User: What surface does this nanobody cover on its target, a bacterial DUF5615 family PIN-like protein?

Target: MRWLADECVSASLVAALRADGHDVLYVAEMAAGMSDADVVTMAATDGRLLLTEDKDFGELTVRFGRAVPGLVLLRIDPTNAKL

Starting nanobody: QVQLQESGGGLVQPGGSLRLSCAASGDISNLEMLGWYRQSPGKQRELVATISGSGSTAHVYSVKGRFTISRENAKNAWYLQMNSLKPEDTGVYYCHAAFYGLPDSWGQGTQVTVSS

Modelled complex:
């Protein structure tokens, strides 16, 4: 699968996806301060599934009218973050 | 309609440099993002670098530190400076423009060949 991982996605998850043979572009490796709108546009243009922990990306795809192939929202329980 | 024209491709030895240009004609007031993409033989087109309307840049890891996207000040022209070129950089390079509320525009492509 071809992914664009937002900068909030953990580096360990990106590494695991790559080890499983996925093609992952990772925003944290590419840019500092890229806006959410730019991330959505990049995913749509390059035909990538957008991987994020930020629920606001779903709203951005509707607001900007960009057709991404898909959006995967990671739901990280704050109590599990201490582990 | 916005039209994009790439130029500056060519044949270069490994370790060499090229500067690609992308010129836009038409109204770019709604420009959201401009990018460079490349397509190597037998592969899908892949992102190389982007610059937003606000000037924020992003470069894929494989070219970071070697390639730099930039915009000609106050003009409808953008550049991709490519240094330390490698054979794996060979491909057709496309300029792409994304607009708020308008269809995206693609250039016709310019060939870059890095060969010993």
């Amino acid at each position: 699968m071809r992914w664009l991982a937002d900068e909030c996605v953990s580096a360990s998850l990106v590494a695991a996806l790559r080890a499983d043979g996925h093609d992952v572009l990772y925003v944290a490796e590419m840019a500092a301060g890229m806006s959410d709108a730019d991330v959505v546009t990049m995913a749509a243009t390059d035909g990538r599934l957008l991987l994020t922990e930020d629920k606001d990306f779903g709203e951005l795809t509707v607001r900007f009218g960009r057709a991404v192939p898909g959006l995967v929202l990671l739901r990280i329980d704050p109590t599990n973050a201490k582990l | 309609q916005v039209q994009l024209q790439e130029s500056g491709g060519g044949l270069v030895q490994p370790g060499g440099s090229l500067r690609l240009s992308c010129a836009a004609s038409g109204d770019i007031s709604n420009l959201e993002m401009l990018g460079w993409y490349r397509q190597s033989p037998g592969k899908q087109r892949e992102l190389v670098a982007t610059i937003s309307g606000s000037g924020s840049t992003a470069h894929v890891y494989s070219v970071k530190g070697r390639f730099t996207i930039s915009r000609e000040n106050a003009k409808n022209a953008w550049y991709l400076q490519m240094n330390s070129l490698k054979p794996e950089d060979t491909g057709v390079y496309y300029c792409h423009a994304a607009f708020y509320g308008l269809p995206d525009s693609w250039g016709q492509g310019t060939q870059v060949t890095v060969s010993s």

Model: It covers a target helix bearing D38, T41, M42, T45 and D46, along with nearby L25, E29, M30 and R66. Numbering is sequential along each chain, with no antibody scheme. All structures and binding outcomes here are computed rather than measured.

User: Evaluate the effect of the nanobody mutations A58L+H96V on affinity.

Model: Predicted affinity falls sharply. In the starting design, A58 in CDR2 rests against target M30, and H96 in CDR3 against target T45. The variant has no reliable docked arrangement. Leucine may crowd its site, but either mutation could be responsible.

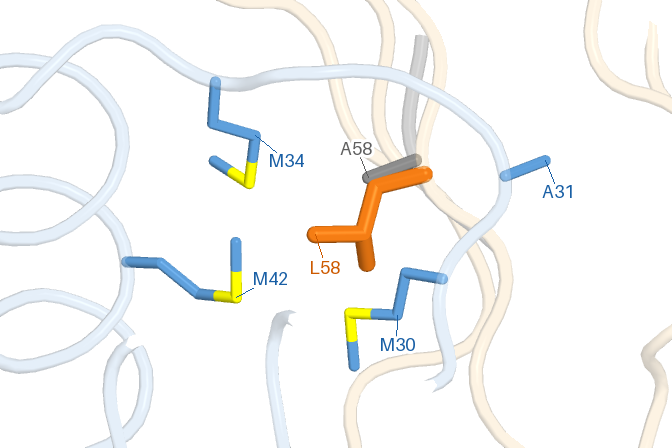
A58L beside target M30, A31, M34 and M42, with the old side chain gray, the new one orange and target residues blue. Dashes in these pictures mark polar contacts in a single prediction; the discussion ignores those that don't recur across predictions.

User: What would you expect E32D+D104Q to do to binding strength?

Model: Probably nothing. The shorter acid at CDR1 position 32 keeps its hydrogen bond to target T41 and salt bridge to target R66. Neutral Q104 gives up CDR3's salt bridge to that arginine, while binder S52 gains a hydrogen bond to target D38. The starting design remains the baseline.

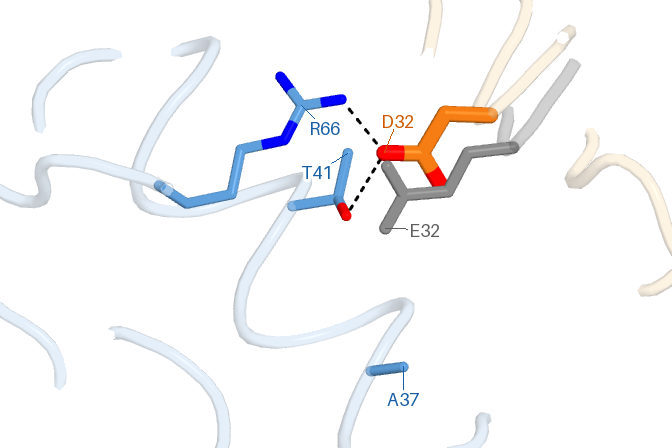
E32D beside target A37, T41 and R66.

User: Would T50W+H96T make a stronger or weaker binder?

Model: Neither; it is predicted to be comparable. T50 in CDR2 only grazes target M34 and M42, whereas tryptophan lies against both, plus D38 and T41. However, T96 loses the histidine's contact with target T45, and the framework loses its packing on target L25. Gains and losses may cancel, and the baseline stays.

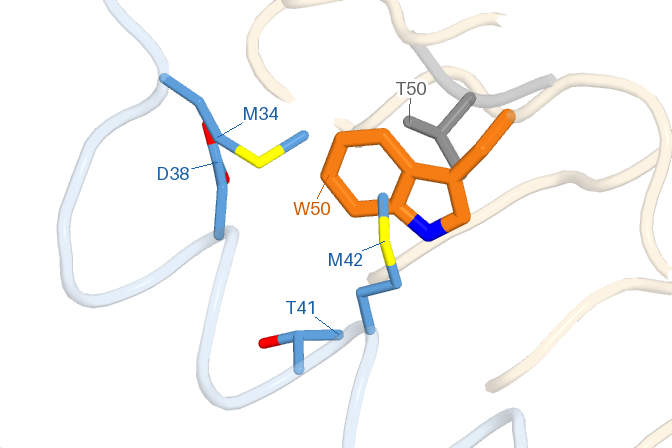
T50W beside target M34, D38, T41 and M42.

User: How does H59F+A98L affect affinity?

Model: Predicted affinity drops steeply. Binder H59 makes a backbone-to-backbone hydrogen bond with target M30, and A98 in CDR3 lightly brushes target T41 and R66. No dependable pose emerges afterward. Phenylalanine could in principle keep a backbone bond, so added bulk at either site is a plausible cause.

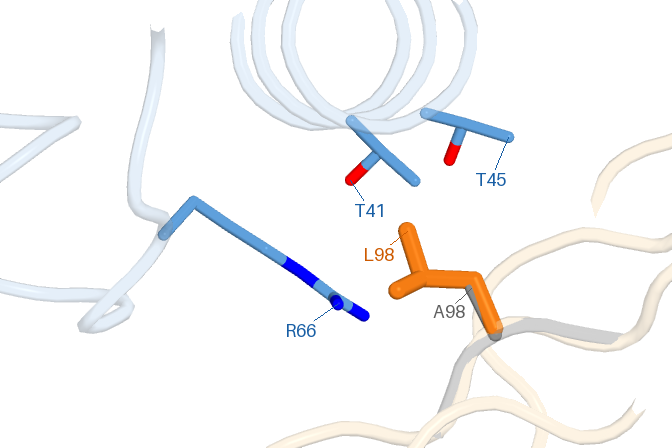
A98L, laid onto the earlier design's pose, beside target T41, T45 and R66.

User: What do you expect from M33L+A58G?

Model: Probably stronger binding. Leucine in CDR1 sits on target D38 and T41 as methionine does, while glycine trades alanine's packing on target M30 for light contact. Binder T50 now meets target M34, and L47 gains a backbone hydrogen bond to target D46. A less flexible side chain at 33 or more room at 58 may improve the fit. This becomes the baseline.

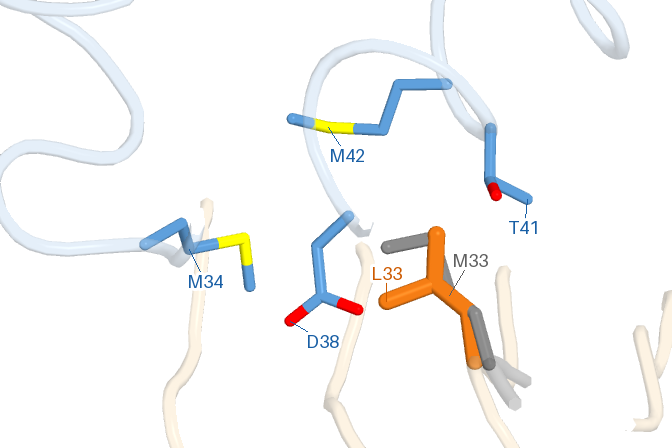
M33L beside target M34, D38, T41 and M42.

User: Is T57V stronger or weaker?

Model: Neither, by prediction. Threonine and valine are similar in shape, and at this CDR2 position both just skim target M30, A31 and M34. The hydroxyl seems dispensable, and the baseline keeps threonine.

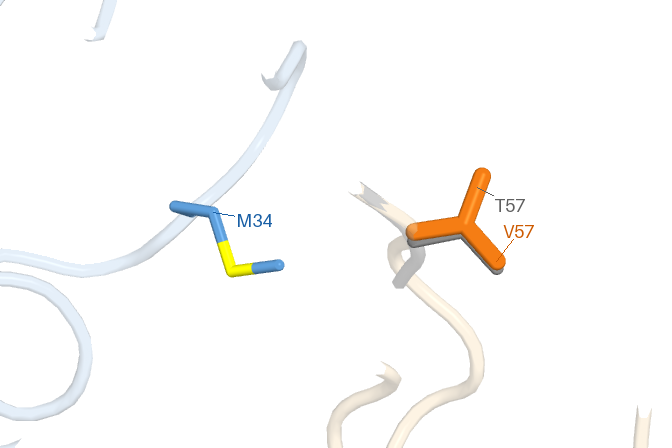
T57V beside target M34.

User: Evaluate L33Y+T57F.

Model: Computed affinity decreases greatly. Binder L33 fits against target D38 and T41, and T57 lies at the edge of the target's M30–M34 stretch. With aromatic rings at both positions, no convincing complex forms. One or both may be too large.

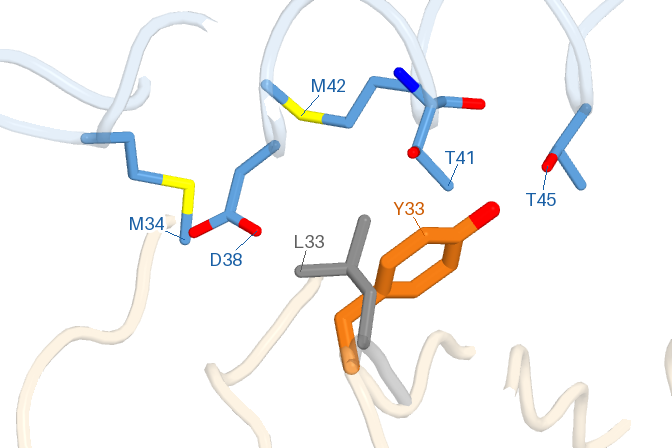
L33Y, laid onto the earlier design's pose, beside target M34, D38, T41, M42 and T45.

User: What would T57I+G58D do to binding?

Model: Probably weaken it greatly. Both original residues lightly touch target M30, A31 and M34, and the variant has no trustworthy pose. Since valine is tolerated at 57, aspartate is the likelier culprit: it would put a charge against a largely nonpolar patch.

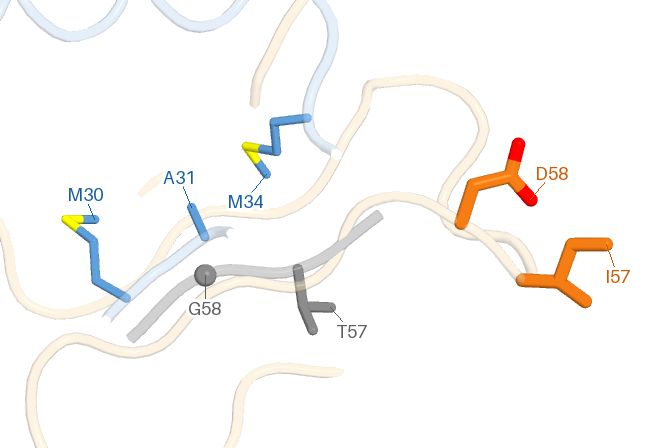
T57I+G58D, laid onto the earlier design's pose, beside target M30, A31 and M34.

User: Would you call A98G+D104V stronger or weaker?

Model: Much weaker, as modelled. Binder A98 grazes target T41 and R66, and D104 pairs with R66; the variant finds no settled placement. The earlier D104Q variant loses that salt bridge without evident cost, so charge alone is a poor explanation. Glycine or valine may instead disturb the shape of CDR3.

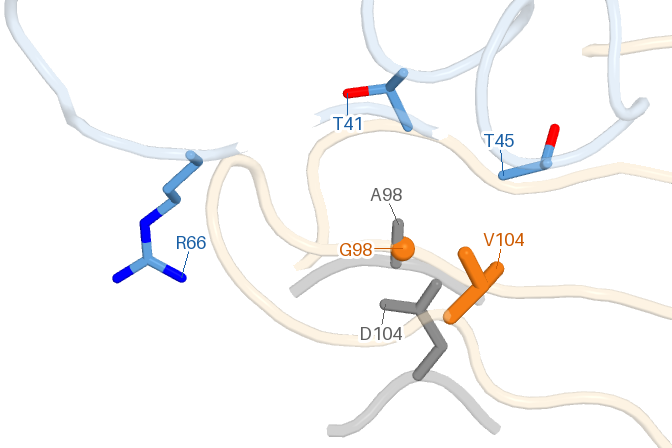
A98G+D104V beside target T41, T45 and R66.

User: How does E32Q change affinity?

Model: Predicted affinity increases. Binder E32 forms a salt bridge with target R66 but also sits near the negative charge of target D38. Glutamine keeps the hydrogen bond to T41 and makes others to D38, R66 and the backbone of A37. A neutral amide that both donates and accepts hydrogen bonds seems to suit this mixed-charge site. This is the new baseline.

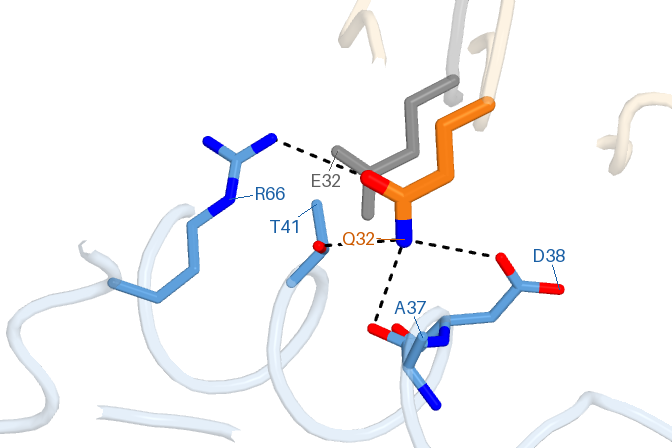
E32Q beside target A37, D38, T41 and R66.

User: What should L33K+S52V do?

Model: Probably weaken binding. Lysine leaves leucine's place on target D38 and T41 and lies against T45. Valine in CDR2 packs against target M34, D38 and T41, where serine makes only faint contact. Binder Q32 loses its hydrogen bonds to target A37, D38 and T41, which may outweigh the new ones formed elsewhere.

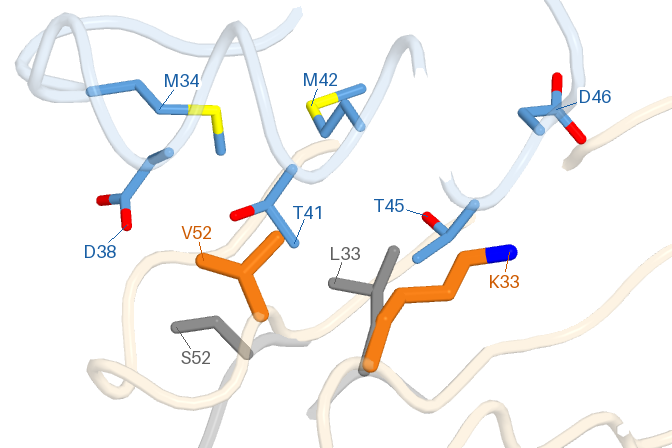
L33K+S52V, with the old binder laid onto the new pose, beside target M34, D38, T41, M42, T45 and D46.

User: Is G58F+Y100F a stronger or weaker binder?

Model: Weaker, by prediction. Unlike glycine, F58 presses against target M30, A31 and M42, but the backbone hydrogen bond between binder H59 and target M30 disappears. The ring may push the backbones apart. In CDR3, F100 also loses tyrosine's faint contact with target D38 and F64.

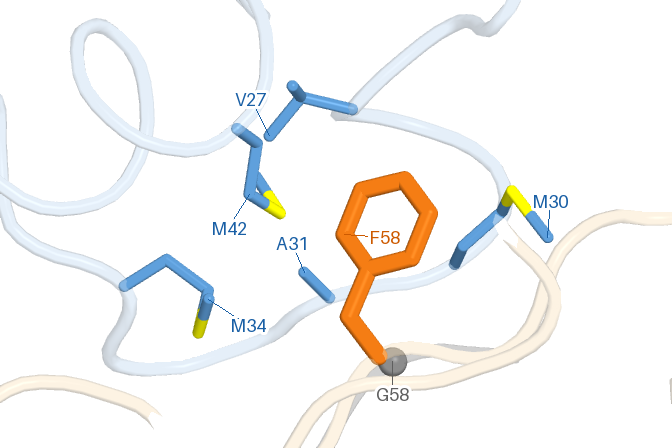
G58F beside target V27, M30, A31, M34 and M42.

User: Evaluate G58N+Y100D.

Model: Modelled affinity falls a long way. N58 gains a hydrogen bond to the backbone of target A31 and packs against A31 and M34, while D100 has no lasting target contact. Binder H59 again loses its bond to target M30, and binder S56 comes off target M34. The new contacts at 58 may come at its neighbors' expense.

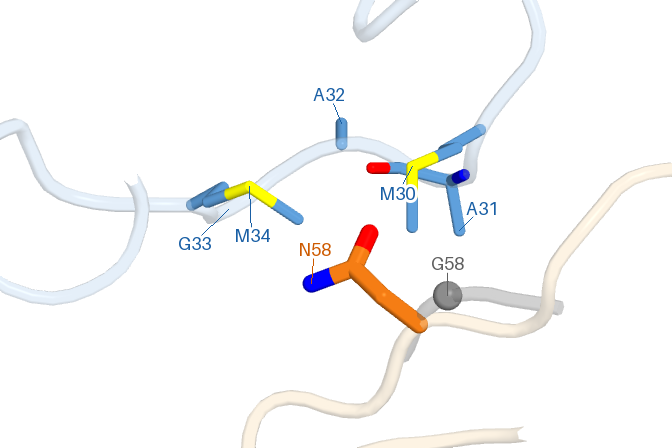
G58N beside target M30, A31, A32, G33 and M34.

User: What would you expect of T50H+T57R?

Model: Probably weaker binding. Histidine sits more firmly than threonine on target M34 and M42, while arginine retains only a glancing contact with target A31. The binder's H59 backbone bond and S56 packing are both lost, suggesting that CDR2 shifts, though either mutation could cause that.

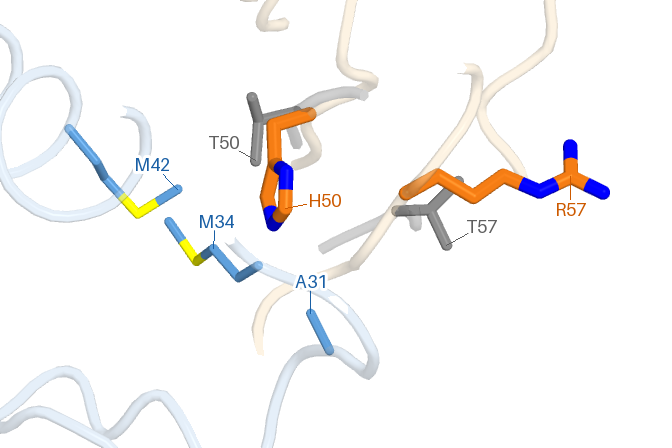
T50H+T57R beside target A31, M34 and M42.

User: Would S56P+Y100D be stronger or weaker?

Model: Stronger, as predicted. Proline extends serine's contact with target M34 to G33 and may stiffen CDR2. Binder T50 now packs against target M42, and S52 hydrogen-bonds to target D38. D100 again makes no steady contact, so proline is the likelier contributor, though it is not tested alone. The baseline takes both mutations, and Y100D's presence here points to G58N as the earlier problem.

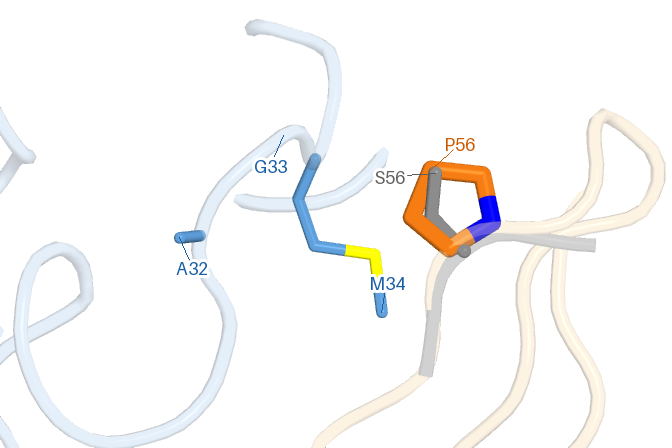
S56P beside target A32, G33 and M34.

User: How does T50S affect affinity?

Model: Predicted affinity decreases. Threonine lies against target M42, whereas serine, one methyl group smaller, only brushes M34 and M42. That small piece of nonpolar packing appears to matter, so threonine stays.

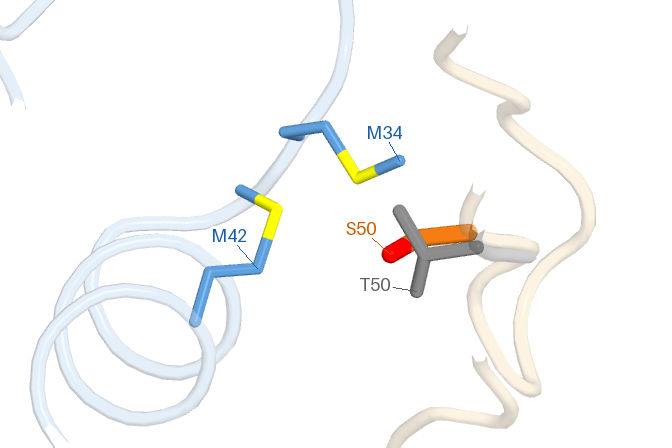
T50S beside target M34 and M42.

User: Which design is best overall, and what does this target want?

Model: The best carries E32Q+M33L+S56P+A58G+Y100D. It is predicted to bind far better than the start, with moderate confidence in the modelled interface.

Final nanobody: QVQLQESGGGLVQPGGSLRLSCAASGDISNLQLLGWYRQSPGKQRELVATISGSGPTGHVYSVKGRFTISRENAKNAWYLQMNSLKPEDTGVYYCHAAFDGLPDSWGQGTQVTVSS

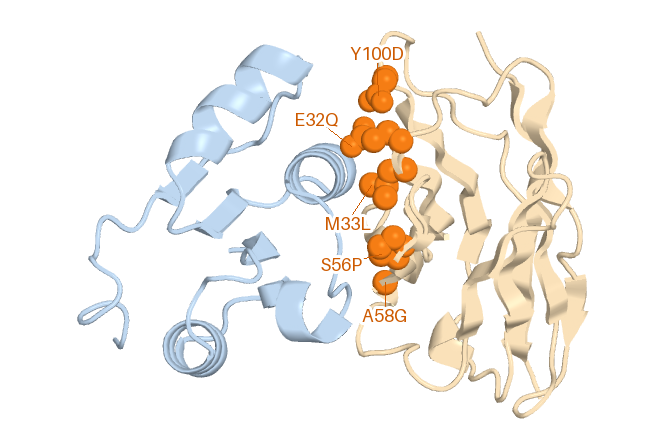
The whole final complex, with the target pale blue, the binder pale orange and side chains that differ from the start as orange spheres.

Along the target helix, the predictions favor a neutral amide at binder position 32 to hydrogen-bond with D38 and T41, leucine at 33, and threonine over serine at 50 against M42. Against the target's M30–M34 stretch, they favor proline at 56, a small residue at 57 and glycine at 58, with the H59 backbone bond intact. Several of these preferences rest on paired mutations.

Unchanged binder residues complete the interface: Y37, L47, H96 and W106 cover target T45 and D46, Y61 hydrogen-bonds to target R18 and E29, and D104 pairs with target R66.

The predictions argue against an acid at 32 beside target D38, lysine or tyrosine at 33, larger side chains at 58, and replacing A98. Extra contact tends not to pay when it costs existing hydrogen bonds.